# Ranking minibinder variants against a HicB-like antitoxin

The target is the HicB-like antitoxin of toxin-antitoxin system domain-containing protein from Methanomicrobia.

Target sequence: MKYKVVISKGKDGWYVVECPSIPGCVSQGKNFEEALENIKDAIQGCLAVLNEKIEIKGEEKLMEVAV

Starting minibinder: SPKREKYLKNIISLKTRARAIKSRVLKLRPSEKRSRIIIAYNSLMKRMNMIEKSLKDPGVSAEGLEELNYLTEKHEEIVKIALEAVEELEAEQN

Predicted starting complex, target first:
Amino acid sequence: MKYKVVISKGKDGWYVVECPSIPGCVSQGKNFEEALENIKDAIQGCLAVLNEKIEIKGEEKLMEVAV
Amino acid sequence: SPKREKYLKNIISLKTRARAIKSRVLKLRPSEKRSRIIIAYNSLMKRMNMIEKSLKDPGVSAEGLEELNYLTEKHEEIVKIALEAVEELEAEQN
């Protein structure tokens, strides 16, 4: 499954990424690549404790799951 | 700045609450659910540490401070969910 994320670049030059479908699933990064890696980690961490948990494959795919 | 100090207090307070996840879950018997809670704890603490580090950076703009506090508030949501998962596991094992 894939997750839709919203990426923005703030005035300080860092990136903020949010996965709106998952409660509390946000990250930041100094560059685009770091921000993407951090949101993948955030998605996996958040899903690990949600009621509708799935196993996230280690292939760095963003996935859609019911929350 | 007054906002920087306030927002630092917010993230430090949240991290203190989150540490209860680790201390409580480590007392429980090993299980897949226990392992998933530990994974979630490590992930959220890593991100909260980054927020705190960024808040301490004197080069952060006023808008950056507001963004960092927004991120703190979003992390409070997942800390609550993780604490609920600990409570569920405690109930299952006790």
């Amino acid at each position: 499954m894939k997750y839709k994320v919203v990426i923005s670049k703030g005035k300080d030059g860092w990136y903020v990424v949010e996965c709106p479908s998952i409660p509390g699933c946000v990250s930041q990064g100094k560059n685009f690549e770091e921000a993407l890696e951090n949101i993948k980690d955030a998605i996996q961490g958040c899903l690990a404790v949600l009621n509708e948990k799935i196993e996230i494959k280690g292939e760095e795919k963003l996935m859609e799951v019911a929350v | 700045s007054p906002k920087r100090e306030k927002y630092l207090k917010n993230i430090i307070s949240l991290k203190t609450r989150a540490r209860a996840i680790k201390s409580r879950v480590l007392k429980l018997r090993p299980s897949e659910k226990r392992s998933r809670i530990i994974i979630a704890y490590n992930s959220l603490m890593k991100r909260m540490n980054m927020i705190e580090k960024s808040l301490k950076d004197p080069g952060v703009s006023a808008e950056g401070l507001e963004e960092l506090n927004y991120l703190t508030e979003k992390h409070e949501e997942i800390v609550k969910i993780a604490l609920e998962a600990v409570e569920e596991l405690e109930a299952e094992q006790n």

However plausible they look, the structures and binding effects described here are computed predictions, not measurements.

## G64N

Gly64, in the binder's third helix, only grazes the target's Asp12 and Trp14. Predicted affinity following G64N turns out lower than for the parent sequence, meaning the best design so far. The variant cannot be placed reliably on the target, perhaps because a side chain here crowds those two residues.

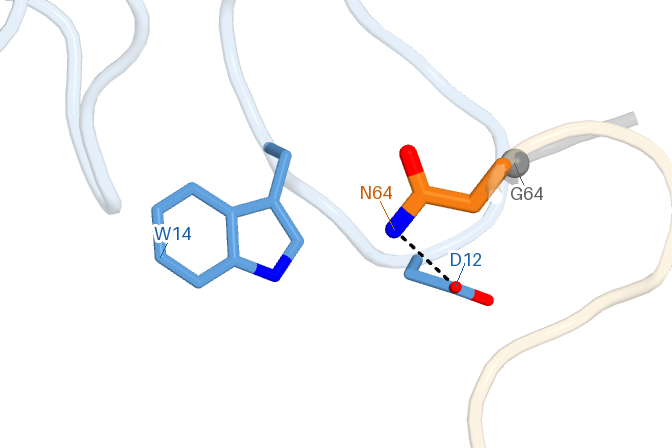
G64N beside the target's Asp12 and Trp14, with the old residue in gray, the new one in orange and target residues in blue. Only one of the repeated predictions is pictured each time, with dashes for its possible hydrogen bonds; the text counts only contacts that most of the models share.

## L68G

Leu68, one turn along, rests against the target's Trp14. Carrying L68G, the binder is predicted to bind about as well as the parent sequence, so leucine stays. Gly68 makes no lasting contact, and binder residues Val60 and Glu67 also leave Trp14. The binder's Met50 now meets that ring and its Arg36 pairs with the target's Glu52, which may compensate.

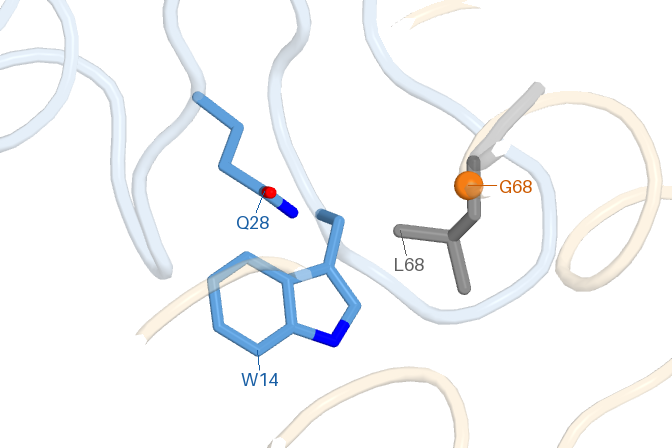
L68G near the target's Trp14 and Gln28.

## S61N

Ser61, in the binder loop between helices 2 and 3, hydrogen-bonds to the target's Asp12 through both backbone and side chain. Against the target, S61N makes for a worse predicted binder. No dependable bound structure emerges; the longer amide may be unable to reproduce serine's close fit.

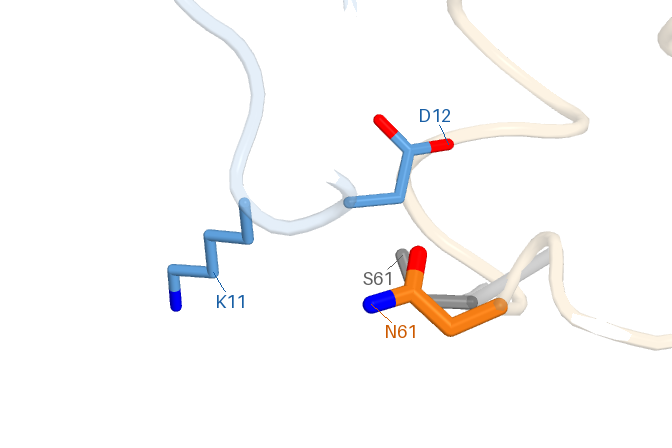
S61N beside the target's Lys11 and Asp12.

## R47F

Arg47, in binder helix 2, hydrogen-bonds to the backbone of the target's Val26, lies against Ser27 and Ala42, and forms a salt bridge with Asp41. The R47F change seems to hurt predicted binding. The binder's placement becomes uncertain, plausibly because phenylalanine offers neither charge nor a side-chain hydrogen bond.

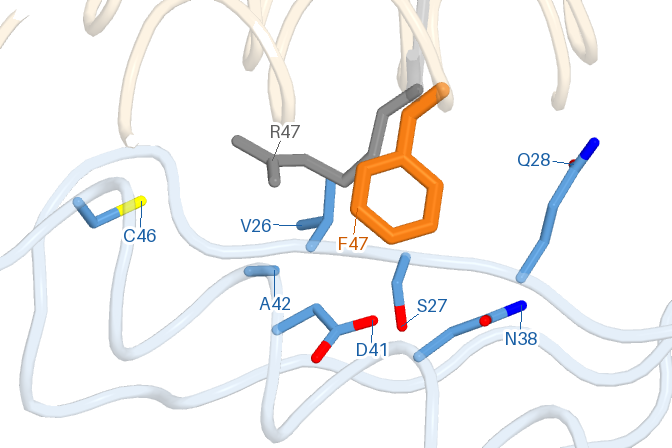
R47F among target residues including Val26, Ser27, Asp41 and Ala42.

## E77I

Glu77, in binder helix 3, hydrogen-bonds to the backbone of the target's Gly24. Computed affinity following E77I comes out higher, and this variant replaces the starting design as the parent sequence.

Ile77 settles against the target's Pro23 and Gly24, while the binder's Lys33 and Arg36 gain contacts with the target's Glu52. A nonpolar side chain probably suits this loop because it can cover the surface without the cost of stripping water from a charge.

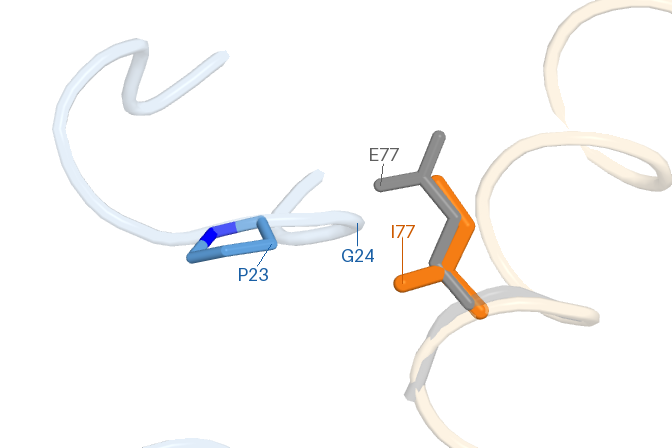
E77I beside the target's Pro23 and Gly24.

## R36N

Arg36, in binder helix 2, touches the target's Ala48 and forms salt bridges with Glu52 and Glu64. With R36N, the binder is expected to be no stronger or weaker than the parent sequence, which keeps arginine. Asn36 still meets Ala48 and hydrogen-bonds to Glu52, and the binder's Ile39 joins it on Ala48. The salt bridges appear dispensable.

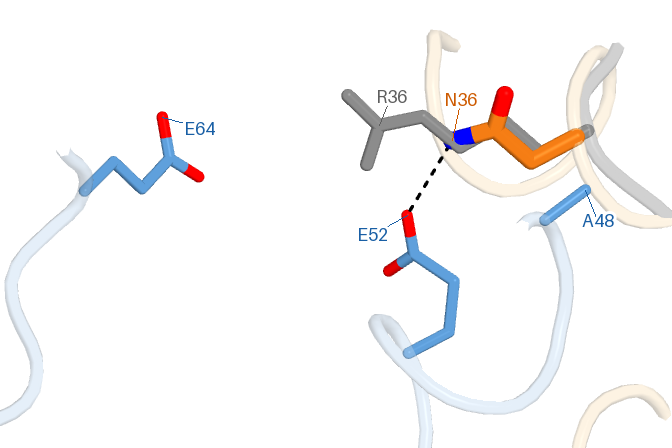
R36N with the target's Ala48, Glu52 and Glu64.

## I78K

Ile78, in binder helix 3, nestles against the target's Gly24 and Cys46. In the prediction, I78K makes for a far worse binder, with no well-defined position on the target. The likely problem is that lysine brings a charge into a spot suited to close, nonpolar packing.

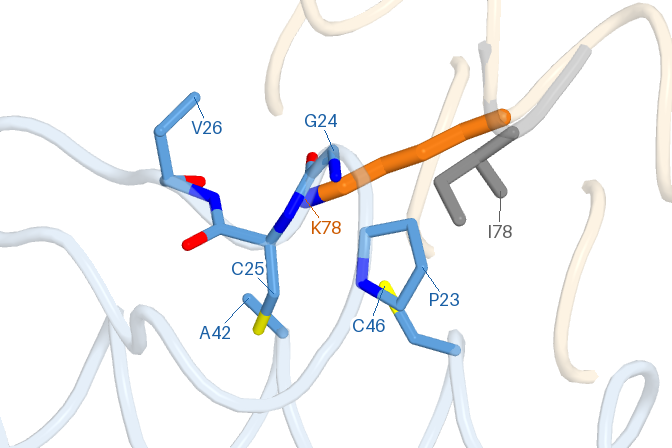
I78K laid onto the parent sequence's pose, near target residues including Gly24, Val26 and Cys46.

## K33D

Lys33, in binder helix 2, leans on the target's Glu52. The K33D change seems to do nothing to modelled binding and is not kept. Asp33 has no persistent partner, and the binder's Arg36 loses its packing against Glu52. Tolerating a charge reversal suggests that this position contributes little.

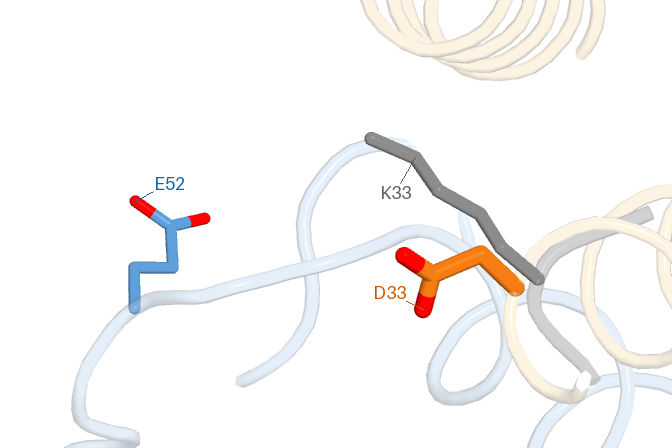
K33D near the target's Glu52.

## R36K

This mutation again replaces the binder's Arg36, which contacts the target's Ala48, Glu52 and Glu64. Predicted affinity following R36K is essentially unchanged, and the parent sequence stands. Lys36 keeps the packing and the Glu52 salt bridge but loses the one to Glu64. As with asparagine, the result suggests that nothing here depends on arginine specifically.

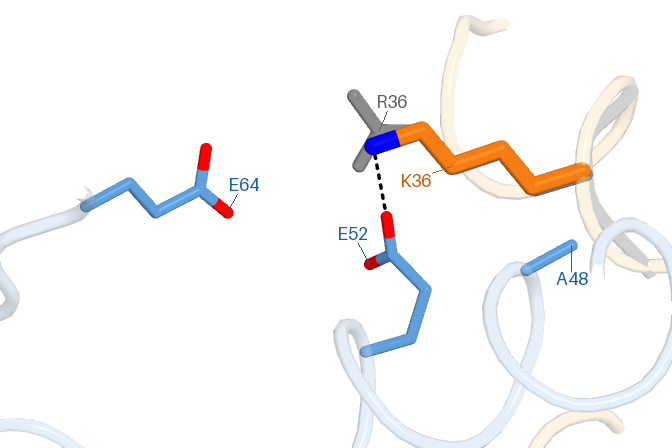
R36K with the target's Ala48, Glu52 and Glu64.

## V60Y

Val60, in the binder's loop, sits against the target's Trp14. Carrying V60Y, the binder is predicted to be weaker than the parent sequence. Tyr60 touches both Trp14 and the target's Asp12, but the binder's Glu67 loses its hydrogen bond to Trp14. The larger ring may disturb the fit around the tryptophan.

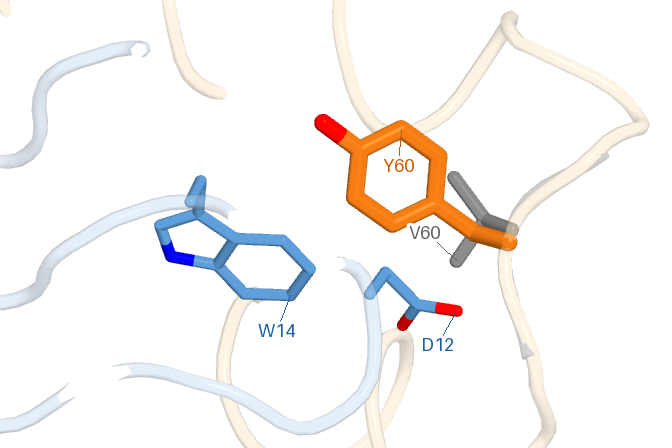
V60Y beside the target's Asp12 and Trp14.

## I51V

Ile51, in binder helix 2, makes only glancing contact with the target's Gln28. Against the target, I51V makes for a far better predicted binder, and it joins E77I in the parent sequence.

Val51 also just brushes Gln28. Elsewhere, binder residues Ile39 and Ser54 gain packing against the target's Ala48 and Trp14, respectively, while binder residues Lys33, Ile77 and Glu84 lose their respective contacts with the target's Glu52, Pro23 and Lys53. Removing a methyl group may let the helices settle differently, but the contacts do not explain so large a gain.

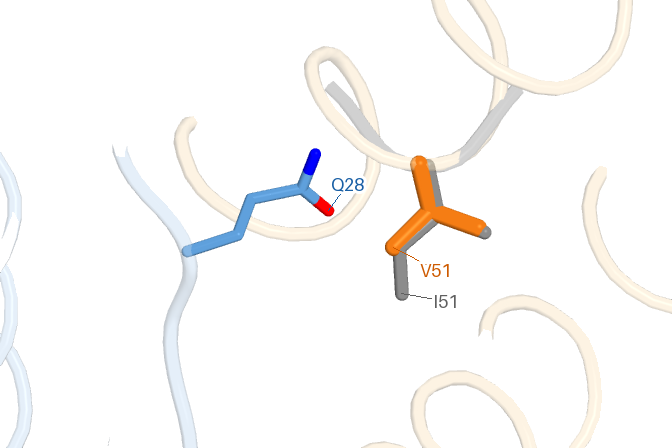
I51V near the target's Gln28.

## R47I

In the new parent sequence, the binder's Arg47 still hydrogen-bonds to the backbone of the target's Val26 and lies along Ser27 and Ala42. The R47I change seems to hurt predicted binding badly, leaving no trustworthy bound arrangement. Both an aromatic and a branched replacement fare poorly, suggesting that hydrophobic bulk cannot substitute for arginine's reach and polar tip.

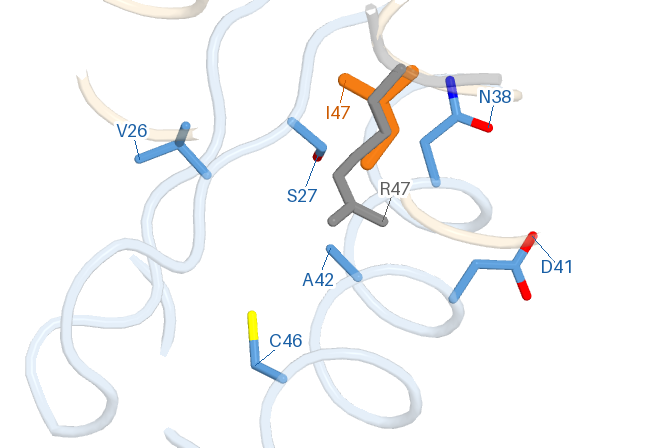
R47I among target residues including Val26, Ser27, Asp41 and Ala42.

## A40Q

Ala40, in binder helix 2, sets its methyl group against the target's Val49. Computed affinity following A40Q turns out far lower. Gln40 reaches the target's Gly45 as well as Val49, but the binder's Ile81 loses its hold on Val49. A long polar side chain probably crowds this close approach between helices.

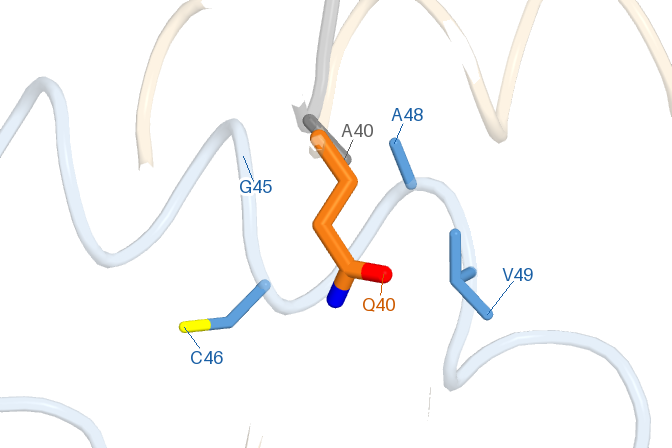
A40Q facing the target's Gly45, Cys46, Ala48 and Val49.

## I37A

Ile37, also in binder helix 2, scarcely reaches the target's Val49. With I37A, the binder is expected to be weaker than the parent sequence. Ala37 makes no consistent contact, binder residues Arg36 and Ile39 leave the target's Ala48, and the binder's Ala40 trades Val49 for the target's Gly45. Isoleucine may serve mainly to position its neighbours.

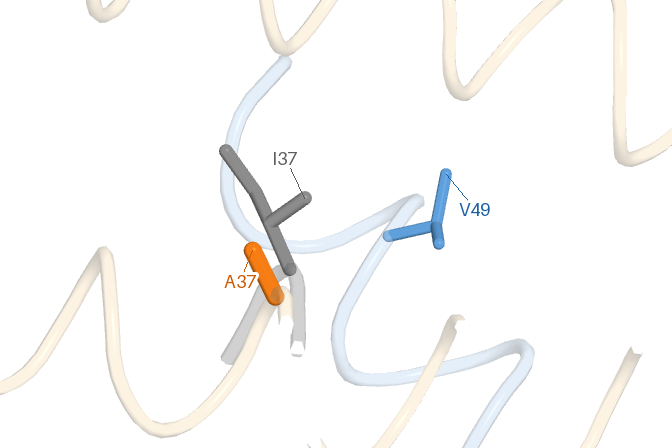
I37A near the target's Val49.

## K74V

Lys74, in binder helix 3, stretches over the target's Gly24 and Val26. As modelled, K74V makes for a far worse binder. Val74 touches the same residues, so the contacts offer no clear explanation. The lost positive charge near the target's Glu18 could matter, as could valine's lower tendency to form a helix.

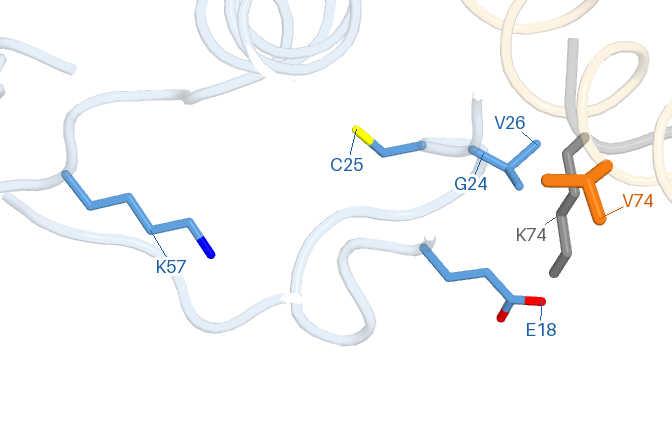
K74V with target residues including Glu18, Gly24 and Val26.

## S54N

Ser54, in binder helix 2, touches the target's Trp14 and hydrogen-bonds to Gln28. The S54N change seems to make no difference to predicted binding, so serine stays. Asn54 preserves both interactions, which suggests that either small polar side chain can do the job.

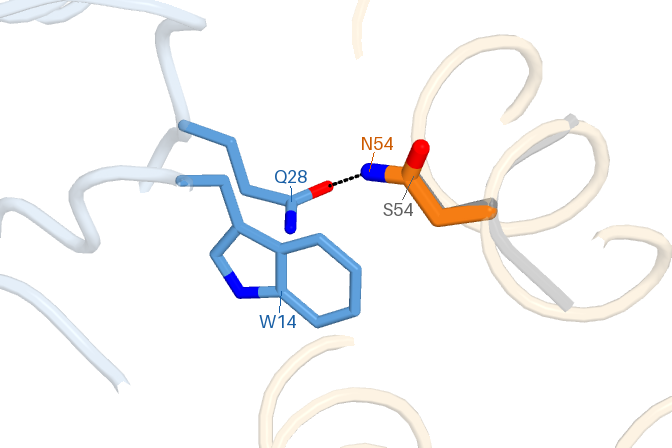
S54N beside the target's Trp14 and Gln28.

## The final sequence

The best design carries E77I and I51V and is predicted to bind far better than the starting minibinder, with a confidently modelled interface.

Final minibinder: SPKREKYLKNIISLKTRARAIKSRVLKLRPSEKRSRIIIAYNSLMKRMNMVEKSLKDPGVSAEGLEELNYLTEKHEIIVKIALEAVEELEAEQN

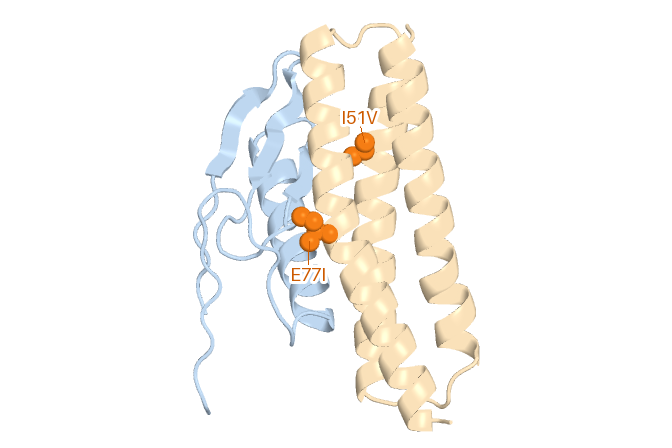
The final complex, with the target in pale blue, the binder in pale orange and the side chains from I51V and E77I as orange spheres.

## What this target wants from a binder

The predictions favor nonpolar packing against the target's Gly24 loop and the surface formed by Cys46, Ala48, Val49 and Leu50. The binder supplies it through Ile77, Ile78 and Ile81 on helix 3 and Ile39 and Ala40 on helix 2. Isoleucine is preferred to glutamate at binder position 77, while lysine at 78 and glutamine at 40 are strongly disfavored.

Near the target's Val26, they favor the binder's long, basic Arg47 and Lys74 over the hydrophobic replacements tried. Around the target's Asp12 and Trp14, they favor the compact Val60, Ser61 and Gly64, where each larger substitute lowers predicted affinity. Binder position 54 can hydrogen-bond to the target's Gln28 with either serine or asparagine.

Contact alone is a poor guide to importance. The binder's Lys33, Arg36 and Leu68 all touch the target yet tolerate the mutations tried. Positions 37 and 51 hardly touch it, yet the predictions favor keeping isoleucine at 37 and strongly favor the smaller valine at 51.